Engineer: The target is a YlxR family protein from an Anaerolineae bacterium: MAKKKHIPQRTCIGCRTVKSKRDMIRIVRTPAQTLIIDSTGKANGRGVYVCTETQCLEKGLKKERLAQALKITPSDEVVAQLFRSVHDELSKA

The starting binder is a 121-residue nanobody: QVQLVESGGGLVQAGGSLRLSCAASGFTISTYTTHWYRQAPGKEREWVAAIGSGDGLTHYADSVKGRFTISRDNAKNTVYLQMNSLKPEDTAVYYCNVFGARRSRGRANYWGQGTQVTVSS

The two are predicted to dock like this:
């Protein structure tokens, strides 16, 4: 039997459970100190992961949770923009 | 059968107020995130506000922050958009969207038919 491809696992910042990263969205603090969604996995910067499940997204995209994970305190506007961007990314599926 | 129905639109003078409703049937609206979008003639659809599942954390676009308030009444299975200090540029068809995923309940991406808001100067 051919060995199956290994899919790396990451901890979700929302539910704090280890899962396959293919089931997650990567959020990156870029060197320019902006927060973006990284659909490629190749964006430069400090990255964290969150499950695409609604409860995980809502917990993980809270200001305090993002600040702890990314070492930058986002404004309410940035959190709202990120929340909107996640919705837009997931609605493409 | 799932349905979202927007209501509460109408004609109002600048500076006025309206309250939009998004009533859900066939599912529990608080299970997922609810968004309001709007689309003016000849423009792309614009995100306006969101209220999260459960405890209902709210988010707003800069263009409406401080003037619009999104809320939810779980007993009525309805999400509201209170719109104050209306401006002519708020003129649009407003759409309710319910979106999200749950392991036990699957994915939701439901849209209403829209309700017209017209703000005269």
């Amino acid at each position: 039997m051919a060995k199956k491809k290994h899919i790396p696992q990451r901890t979700c910042i929302g539910c704090r459970t280890v899962k396959s990263k293919r089931d997650m969205i990567r959020i990156v603090r870029t060197p320019a100190q902006t927060l973006i969604i990284d659909s490629t996995g190749k964006a430069n910067g400090r990255g964290v992961y969150v499950c695409t499940e609604t409860q995980c997204l809502e917990k993980g995209l809270k200001k305090e949770r993002l600040a702890q994970a990314l070492k930058i305190t986002p404004s309410d506007e940035v959190v709202a923009q990120l929340f909107r961007s996640v919705h837009d990314e997931l609605s493409k599926a | 059968q799932v349905q979202l129905v927007e209501s509460g639109g109408g004609l109002v003078q600048a500076g006025g107020s309206l309250r939009l409703s998004c009533a859900a049937s066939g599912f529990t609206i608080s299970t997922y995130t609810t968004h309001w979008y709007r689309q003016a003639p000849g423009k792309e659809r614009e995100w306006v506000a969101a209220i999260g599942s459960g405890d209902g954390l709210t988010h707003y676009a800069d263009s409406v922050k401080g003037r619009f308030t999104i809320s939810r009444d779980n007993a009525k299975n309805t999400v509201y958009l209170q719109m104050n200090s209306l401006k002519p540029e708020d003129t649009a068809v407003y759409y309710c969207n319910v979106f999200g995923a749950r392991r036990s309940r699957g994915r939701a991406n439901y849209w209403g038919q829209g309700t017209q808001v017209t703000v005269s100067s």

Where does it sit?

Analyst: Mainly on target helices. Binder Thr33 and Ser53 hydrogen-bond to target Glu58, binder His35, Tyr37 and Phe99 gather around target Phe83 and His87, and CDR3 also reaches target Glu53 through Gln55. Numbering is sequential along each chain, not an antibody scheme. All structures and outcomes here are computed predictions, untested by experiment.

Engineer: Is the binder worse after R102S than at the start?

Analyst: No, it is predicted to bind better, and this mutant becomes the reference, the design we build on and compare against. In CDR3, Arg102 rests against target Gln55, whereas serine makes no lasting contact. The contacts don't explain the gain.

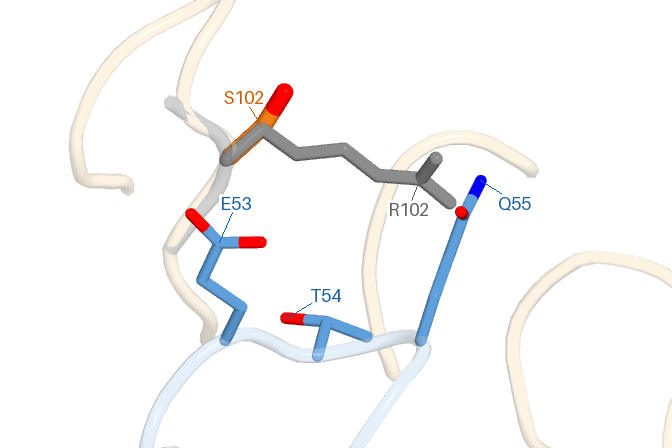
R102S near target Glu53, Thr54 and Gln55, with the old side chain gray, the new one orange and target residues blue. The close-ups each come from a single predicted structure, whose polar contacts are dashed; only those that persist from model to model count as bonds in the text.

Engineer: Does the binder bind better with R107E?

Analyst: No, the prediction is far worse. In the reference, this CDR3 arginine only grazes target Leu90 and Ala93, yet with glutamate no reliable binding pose emerges. The charge reversal may be responsible, but such light contacts don't show how.

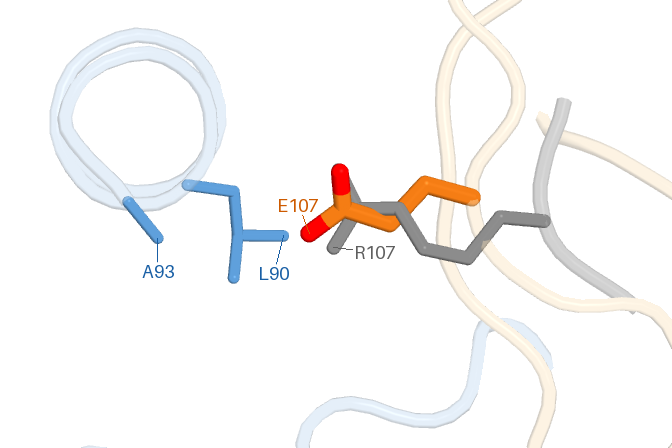
R107E with target Leu90 and Ala93.

Engineer: Suppose S53N were introduced. What would happen?

Analyst: Predicted binding weakens sharply. Ser53 in CDR2 hydrogen-bonds to target Glu58 through both backbone and side chain, while the mutant cannot be placed with confidence. Asparagine can also form hydrogen bonds, so its extra bulk is a likelier problem.

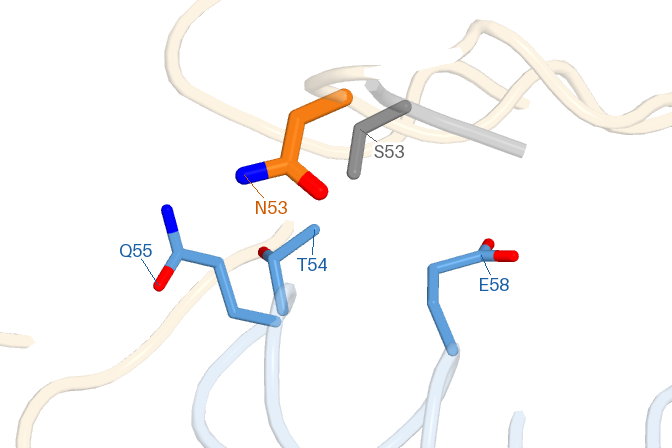
S53N with target Thr54, Gln55 and Glu58.

Engineer: Tell me whether F99Y affects binding.

Analyst: It doesn't appear to in the prediction, so Phe99 stays. Either ring at this CDR3 position lies against target His87, Leu90 and Ser91, and the added hydroxyl gains no hydrogen bond to the target. Binder Arg103 stops packing against target Glu53, with no evident net cost.

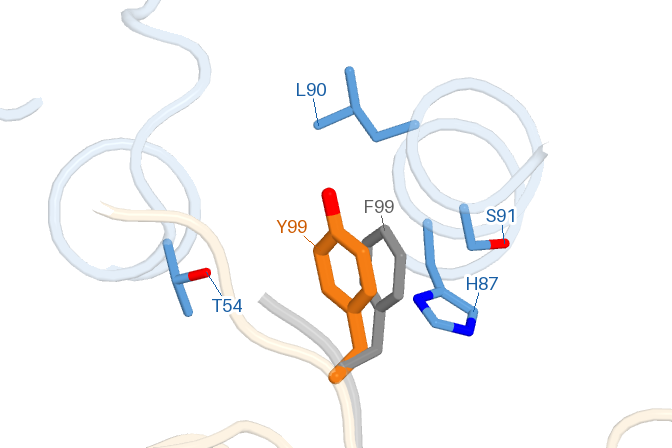
F99Y with target His87, Leu90 and Ser91.

Engineer: Does A101K weaken the interaction?

Analyst: No, the modelled interaction tightens, and Lys101 joins the reference. This CDR3 residue keeps alanine's backbone hydrogen bonds to target Thr54 and now also leans on target Glu53. A long, positive side chain plausibly suits that acidic neighbour, though no salt bridge appears.

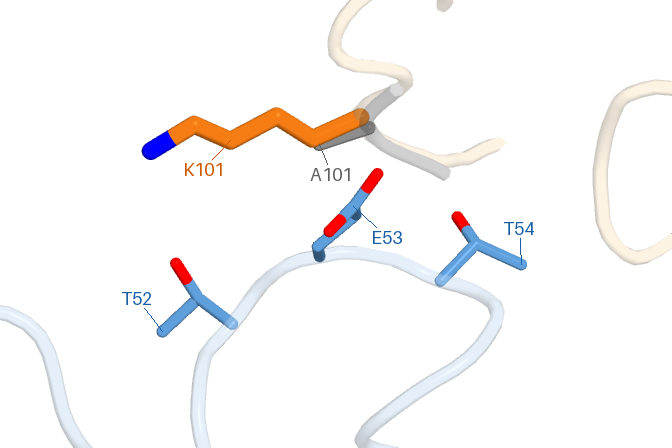
A101K with target Thr52, Glu53 and Thr54.

Engineer: Is the binder worse than the reference after F99E?

Analyst: Yes, it is predicted to bind far worse. The ring's packing against target His87, Leu90 and Ser91 disappears, the binder shifts, and glutamate forms a salt bridge with target Arg84. Binder Thr33, Leu57 and Lys65 lose their respective contacts with target Glu58, Lys62 and Glu77. A new charge pair apparently cannot replace an aromatic ring that holds the pose.

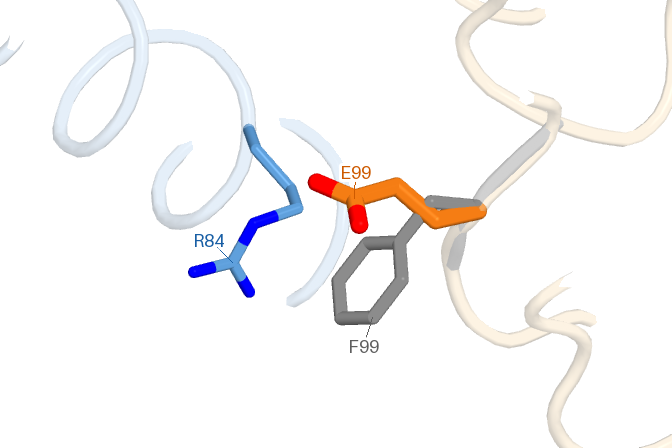
F99E with target Arg84, the old binder laid onto the new pose.

Engineer: Does it bind better with G52H?

Analyst: Yes, the prediction is better, and His52 enters the reference. Glycine at this CDR2 position scarcely reaches target Glu58, while histidine packs against both Glu58 and Phe83. Its ring probably fills empty space between these two parts of the site.

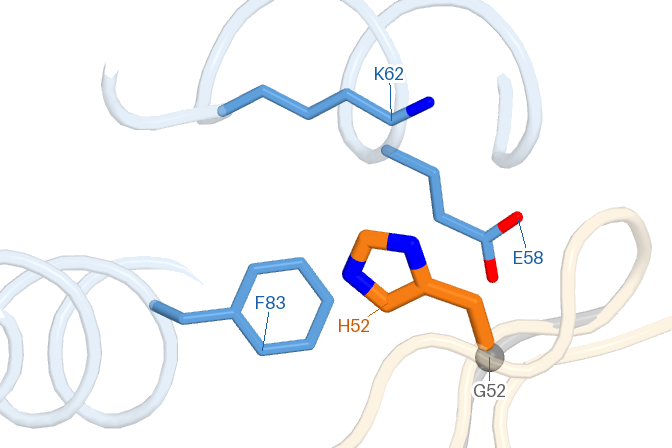
G52H with target Glu58, Lys62 and Phe83.

Engineer: What would happen with D55Y?

Analyst: Binding is expected to weaken greatly. Asp55 in CDR2 forms a salt bridge with target Lys62, and tyrosine finds no stable contact in its place. That suggests the negative charge is worth more here than a large ring.

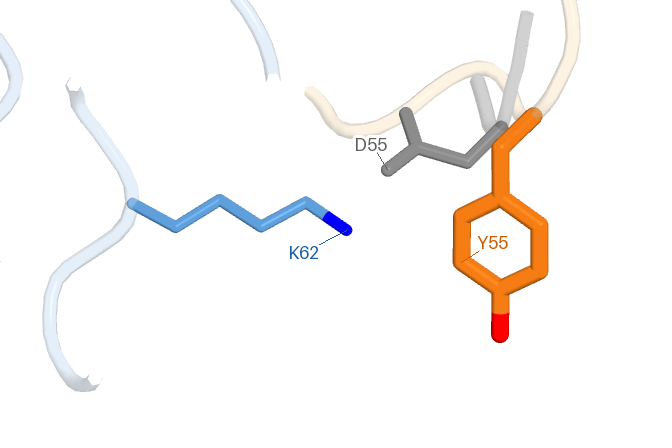
D55Y with target Lys62.

Engineer: Tell me whether S53A+G54I affects binding.

Analyst: It seems to: predicted binding improves, and both CDR2 mutations are carried forward. Ala53 gives up serine's side-chain hydrogen bond to target Glu58 but keeps the backbone one. Where Gly54 only brushes Glu58, Ile54 bonds to it through the backbone and packs against target Gln55, Glu58 and Lys59.

Elsewhere, binder His35 gains a hydrogen bond to target His87, binder Leu57 leaves target Lys62, and binder Asp55 comes near the like charge of Glu58. This mutant alone cannot assign credit to either mutation.

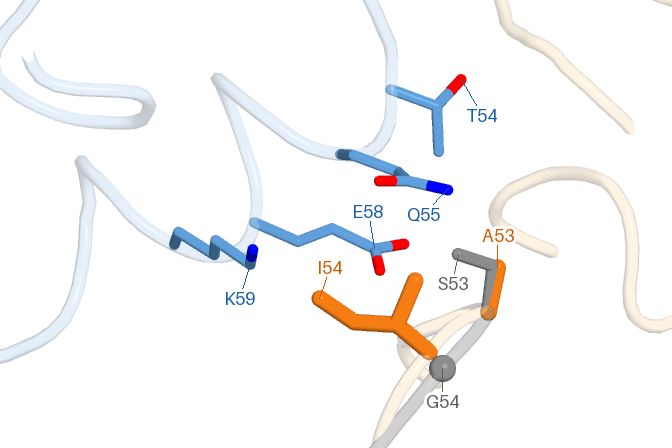
S53A+G54I with target Thr54, Gln55, Glu58 and Lys59.

Engineer: Does I54G, with Ala53 left in place, weaken the interaction?

Analyst: Yes, the computed interaction is much weaker. Glycine retains the backbone bond to target Glu58, but the side-chain packing goes, as does binder His35's hydrogen bond to target His87. This isolates Ile54 as important alongside Ala53, probably because it covers the carbon-rich stems of target Gln55, Glu58 and Lys59. Even polar residues offer surface for hydrophobic packing.

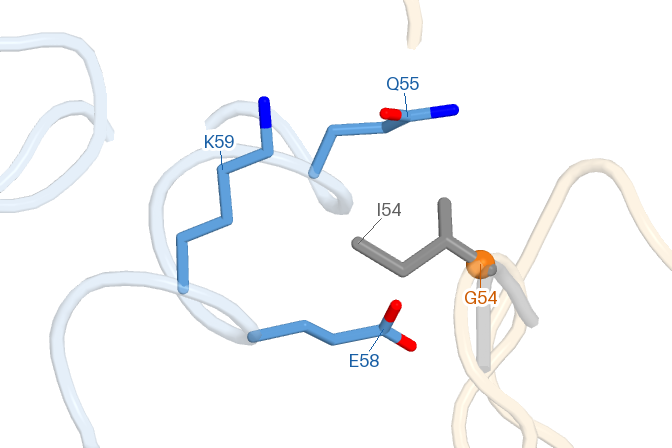
I54G with target Gln55, Glu58 and Lys59.

Engineer: Is the binder worse after A53H?

Analyst: Yes, far worse by prediction. Ala53 has its backbone bonded to target Glu58, whereas histidine leaves the binder without a dependable pose. With serine and alanine accommodated, but neither asparagine nor histidine, there seems to be room only for a small side chain.

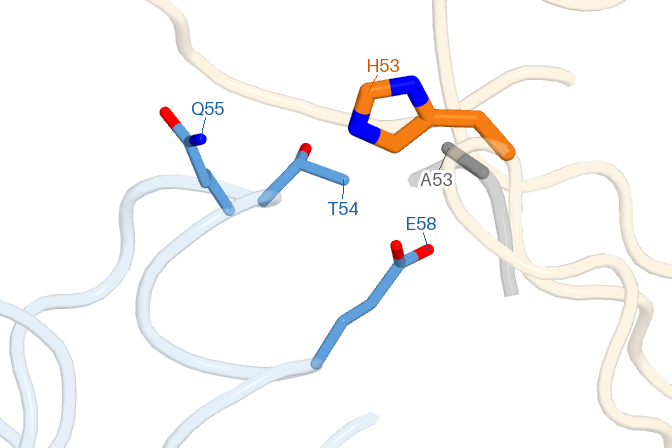
A53H with target Thr54, Gln55 and Glu58.

Engineer: Does it bind better with R103K?

Analyst: No, it is predicted to bind about the same, so Arg103 remains in CDR3. Arginine makes a salt bridge with target Glu53 but sits near the positive target Lys19. Lysine simply packs against Glu53, and binder Leu57 regains contact with target Lys62. Losing an attraction and a repulsion together may roughly balance out.

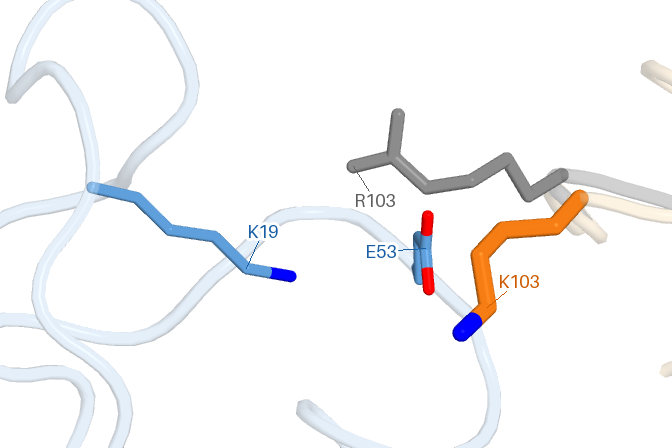
R103K with target Lys19 and Glu53.

Engineer: Suppose H52G were introduced now. What follows?

Analyst: A large drop in predicted binding. Histidine's packing against target Glu58 and Phe83 gives way to a glancing contact with Glu58. At target Glu77, binder Lys65 loses its salt bridge and binder Asp62 comes into contact. The ring at position 52 apparently still matters with Ile54 present.

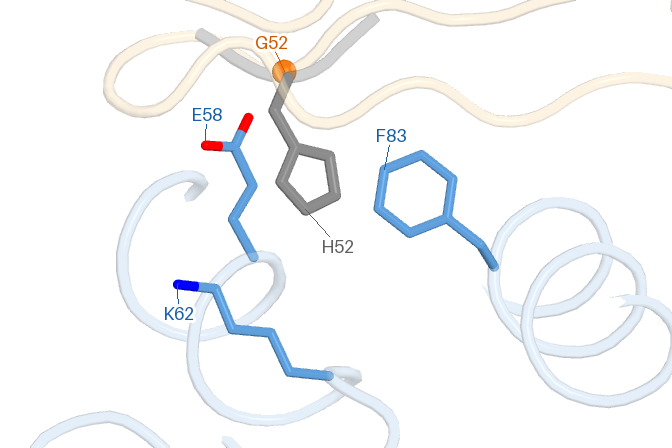
H52G with target Glu58, Lys62 and Phe83.

Engineer: Tell me whether D55L+N97S affects binding.

Analyst: It seems to: modelled binding weakens greatly. Leu55 packs against target Glu58 and Lys62 and makes a backbone hydrogen bond to Glu58, but forfeits aspartate's salt bridge to Lys62. In CDR3, the shorter Ser97 loses asparagine's hydrogen bond to target His87.

Binder His35 also comes off target Phe83, and target Glu77 again trades its bridge with binder Lys65 for contact with binder Asp62. A cost from losing Asp55 would agree with D55Y, but the two mutations' effects cannot be separated.

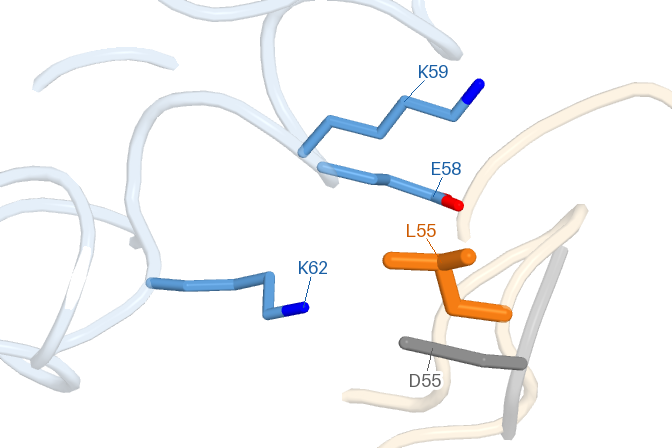
D55L with target Glu58, Lys59 and Lys62.

Engineer: Does K101G weaken the interaction?

Analyst: Yes, it is predicted to. Glycine keeps one hydrogen bond to target Thr54 but loses the one joining the two backbones. Binder Arg103 loses its bridge to target Glu53 and its closeness to target Lys19, and binder His35 loses its bond to target His87. New contacts from binder Leu57, Ser102 and Arg107 don't compensate.

Lys101 no longer packs against Glu53 in this reference, so the cause may be a looser loop. Alanine and lysine both support the backbone pairing, and glycine is more flexible than either.

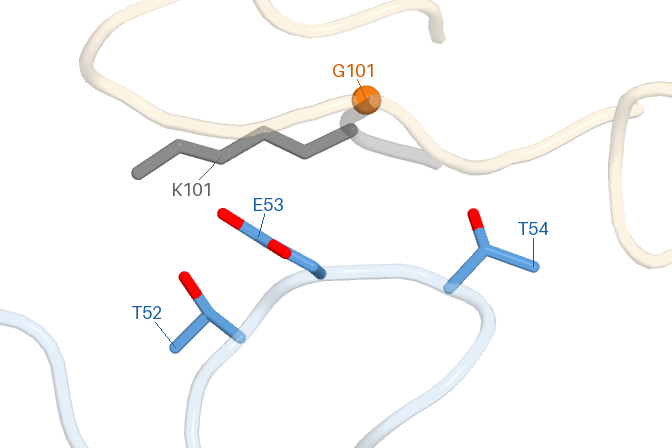
K101G with target Thr52, Glu53 and Thr54.

Engineer: Is the binder worse after I54F?

Analyst: No, predicted binding is about the same, and Ile54 stays. Phenylalanine keeps the backbone bond to target Glu58 and the packing against Gln55, but otherwise rests on target Thr54 instead of Glu58 and Lys59. Binder Leu57 and Asp62 gain contact with target Lys62 and Glu77, respectively. Either bulky hydrophobic side chain seems to serve.

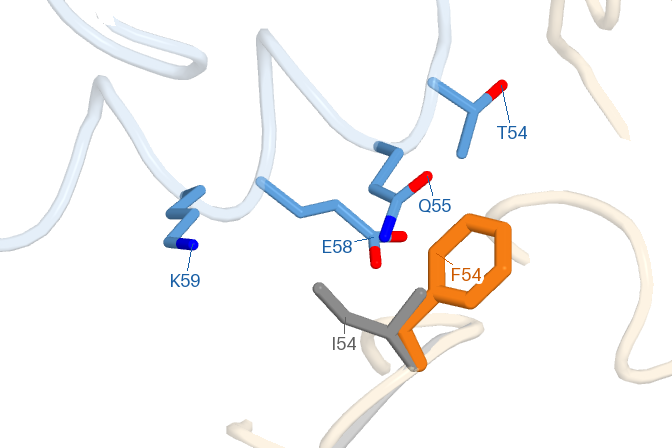
I54F with target Thr54, Gln55, Glu58 and Lys59.

Engineer: Which design comes out best overall?

Analyst: The one carrying G52H+S53A+G54I+A101K+R102S. It is predicted to bind far better than the start, with a confidently modelled interface.

Its sequence is: QVQLVESGGGLVQAGGSLRLSCAASGFTISTYTTHWYRQAPGKEREWVAAIHAIDGLTHYADSVKGRFTISRDNAKNTVYLQMNSLKPEDTAVYYCNVFGKSRSRGRANYWGQGTQVTVSS

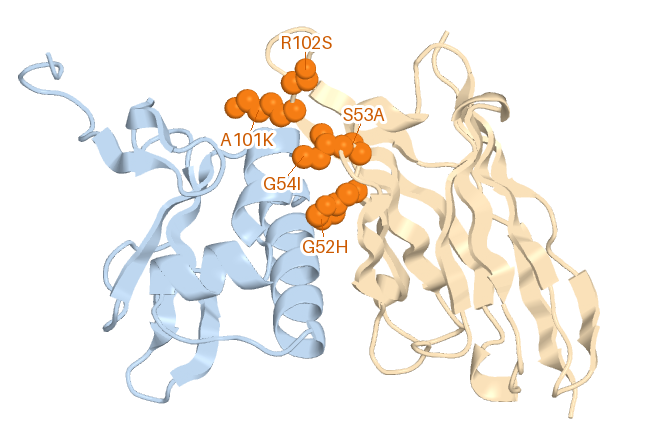
The whole final complex, with the target pale blue, the binder pale orange and side chains that differ from the start as orange spheres.

Engineer: What does this target want from a binder?

Analyst: The predictions favor a CDR2 fitted closely around target Glu58: histidine at 52 reaching target Phe83, a small residue at 53, a bulky hydrophobic one at 54, and aspartate at 55 to pair with target Lys62.

In CDR3, they favor an aromatic ring at 99 against target His87, Leu90 and Ser91, lysine at 101 with its backbone bonded to target Thr54, and serine over arginine at 102. Position 103 accepts arginine or lysine. Binder Thr33, His35, Tyr37 and Asn97 add hydrogen bonds, though no mutant isolates their value.

The changes to avoid, by these predictions, are larger side chains at binder position 53, glycine at 52, 54 or 101, removing the charge at 55, and glutamate at 99 or 107.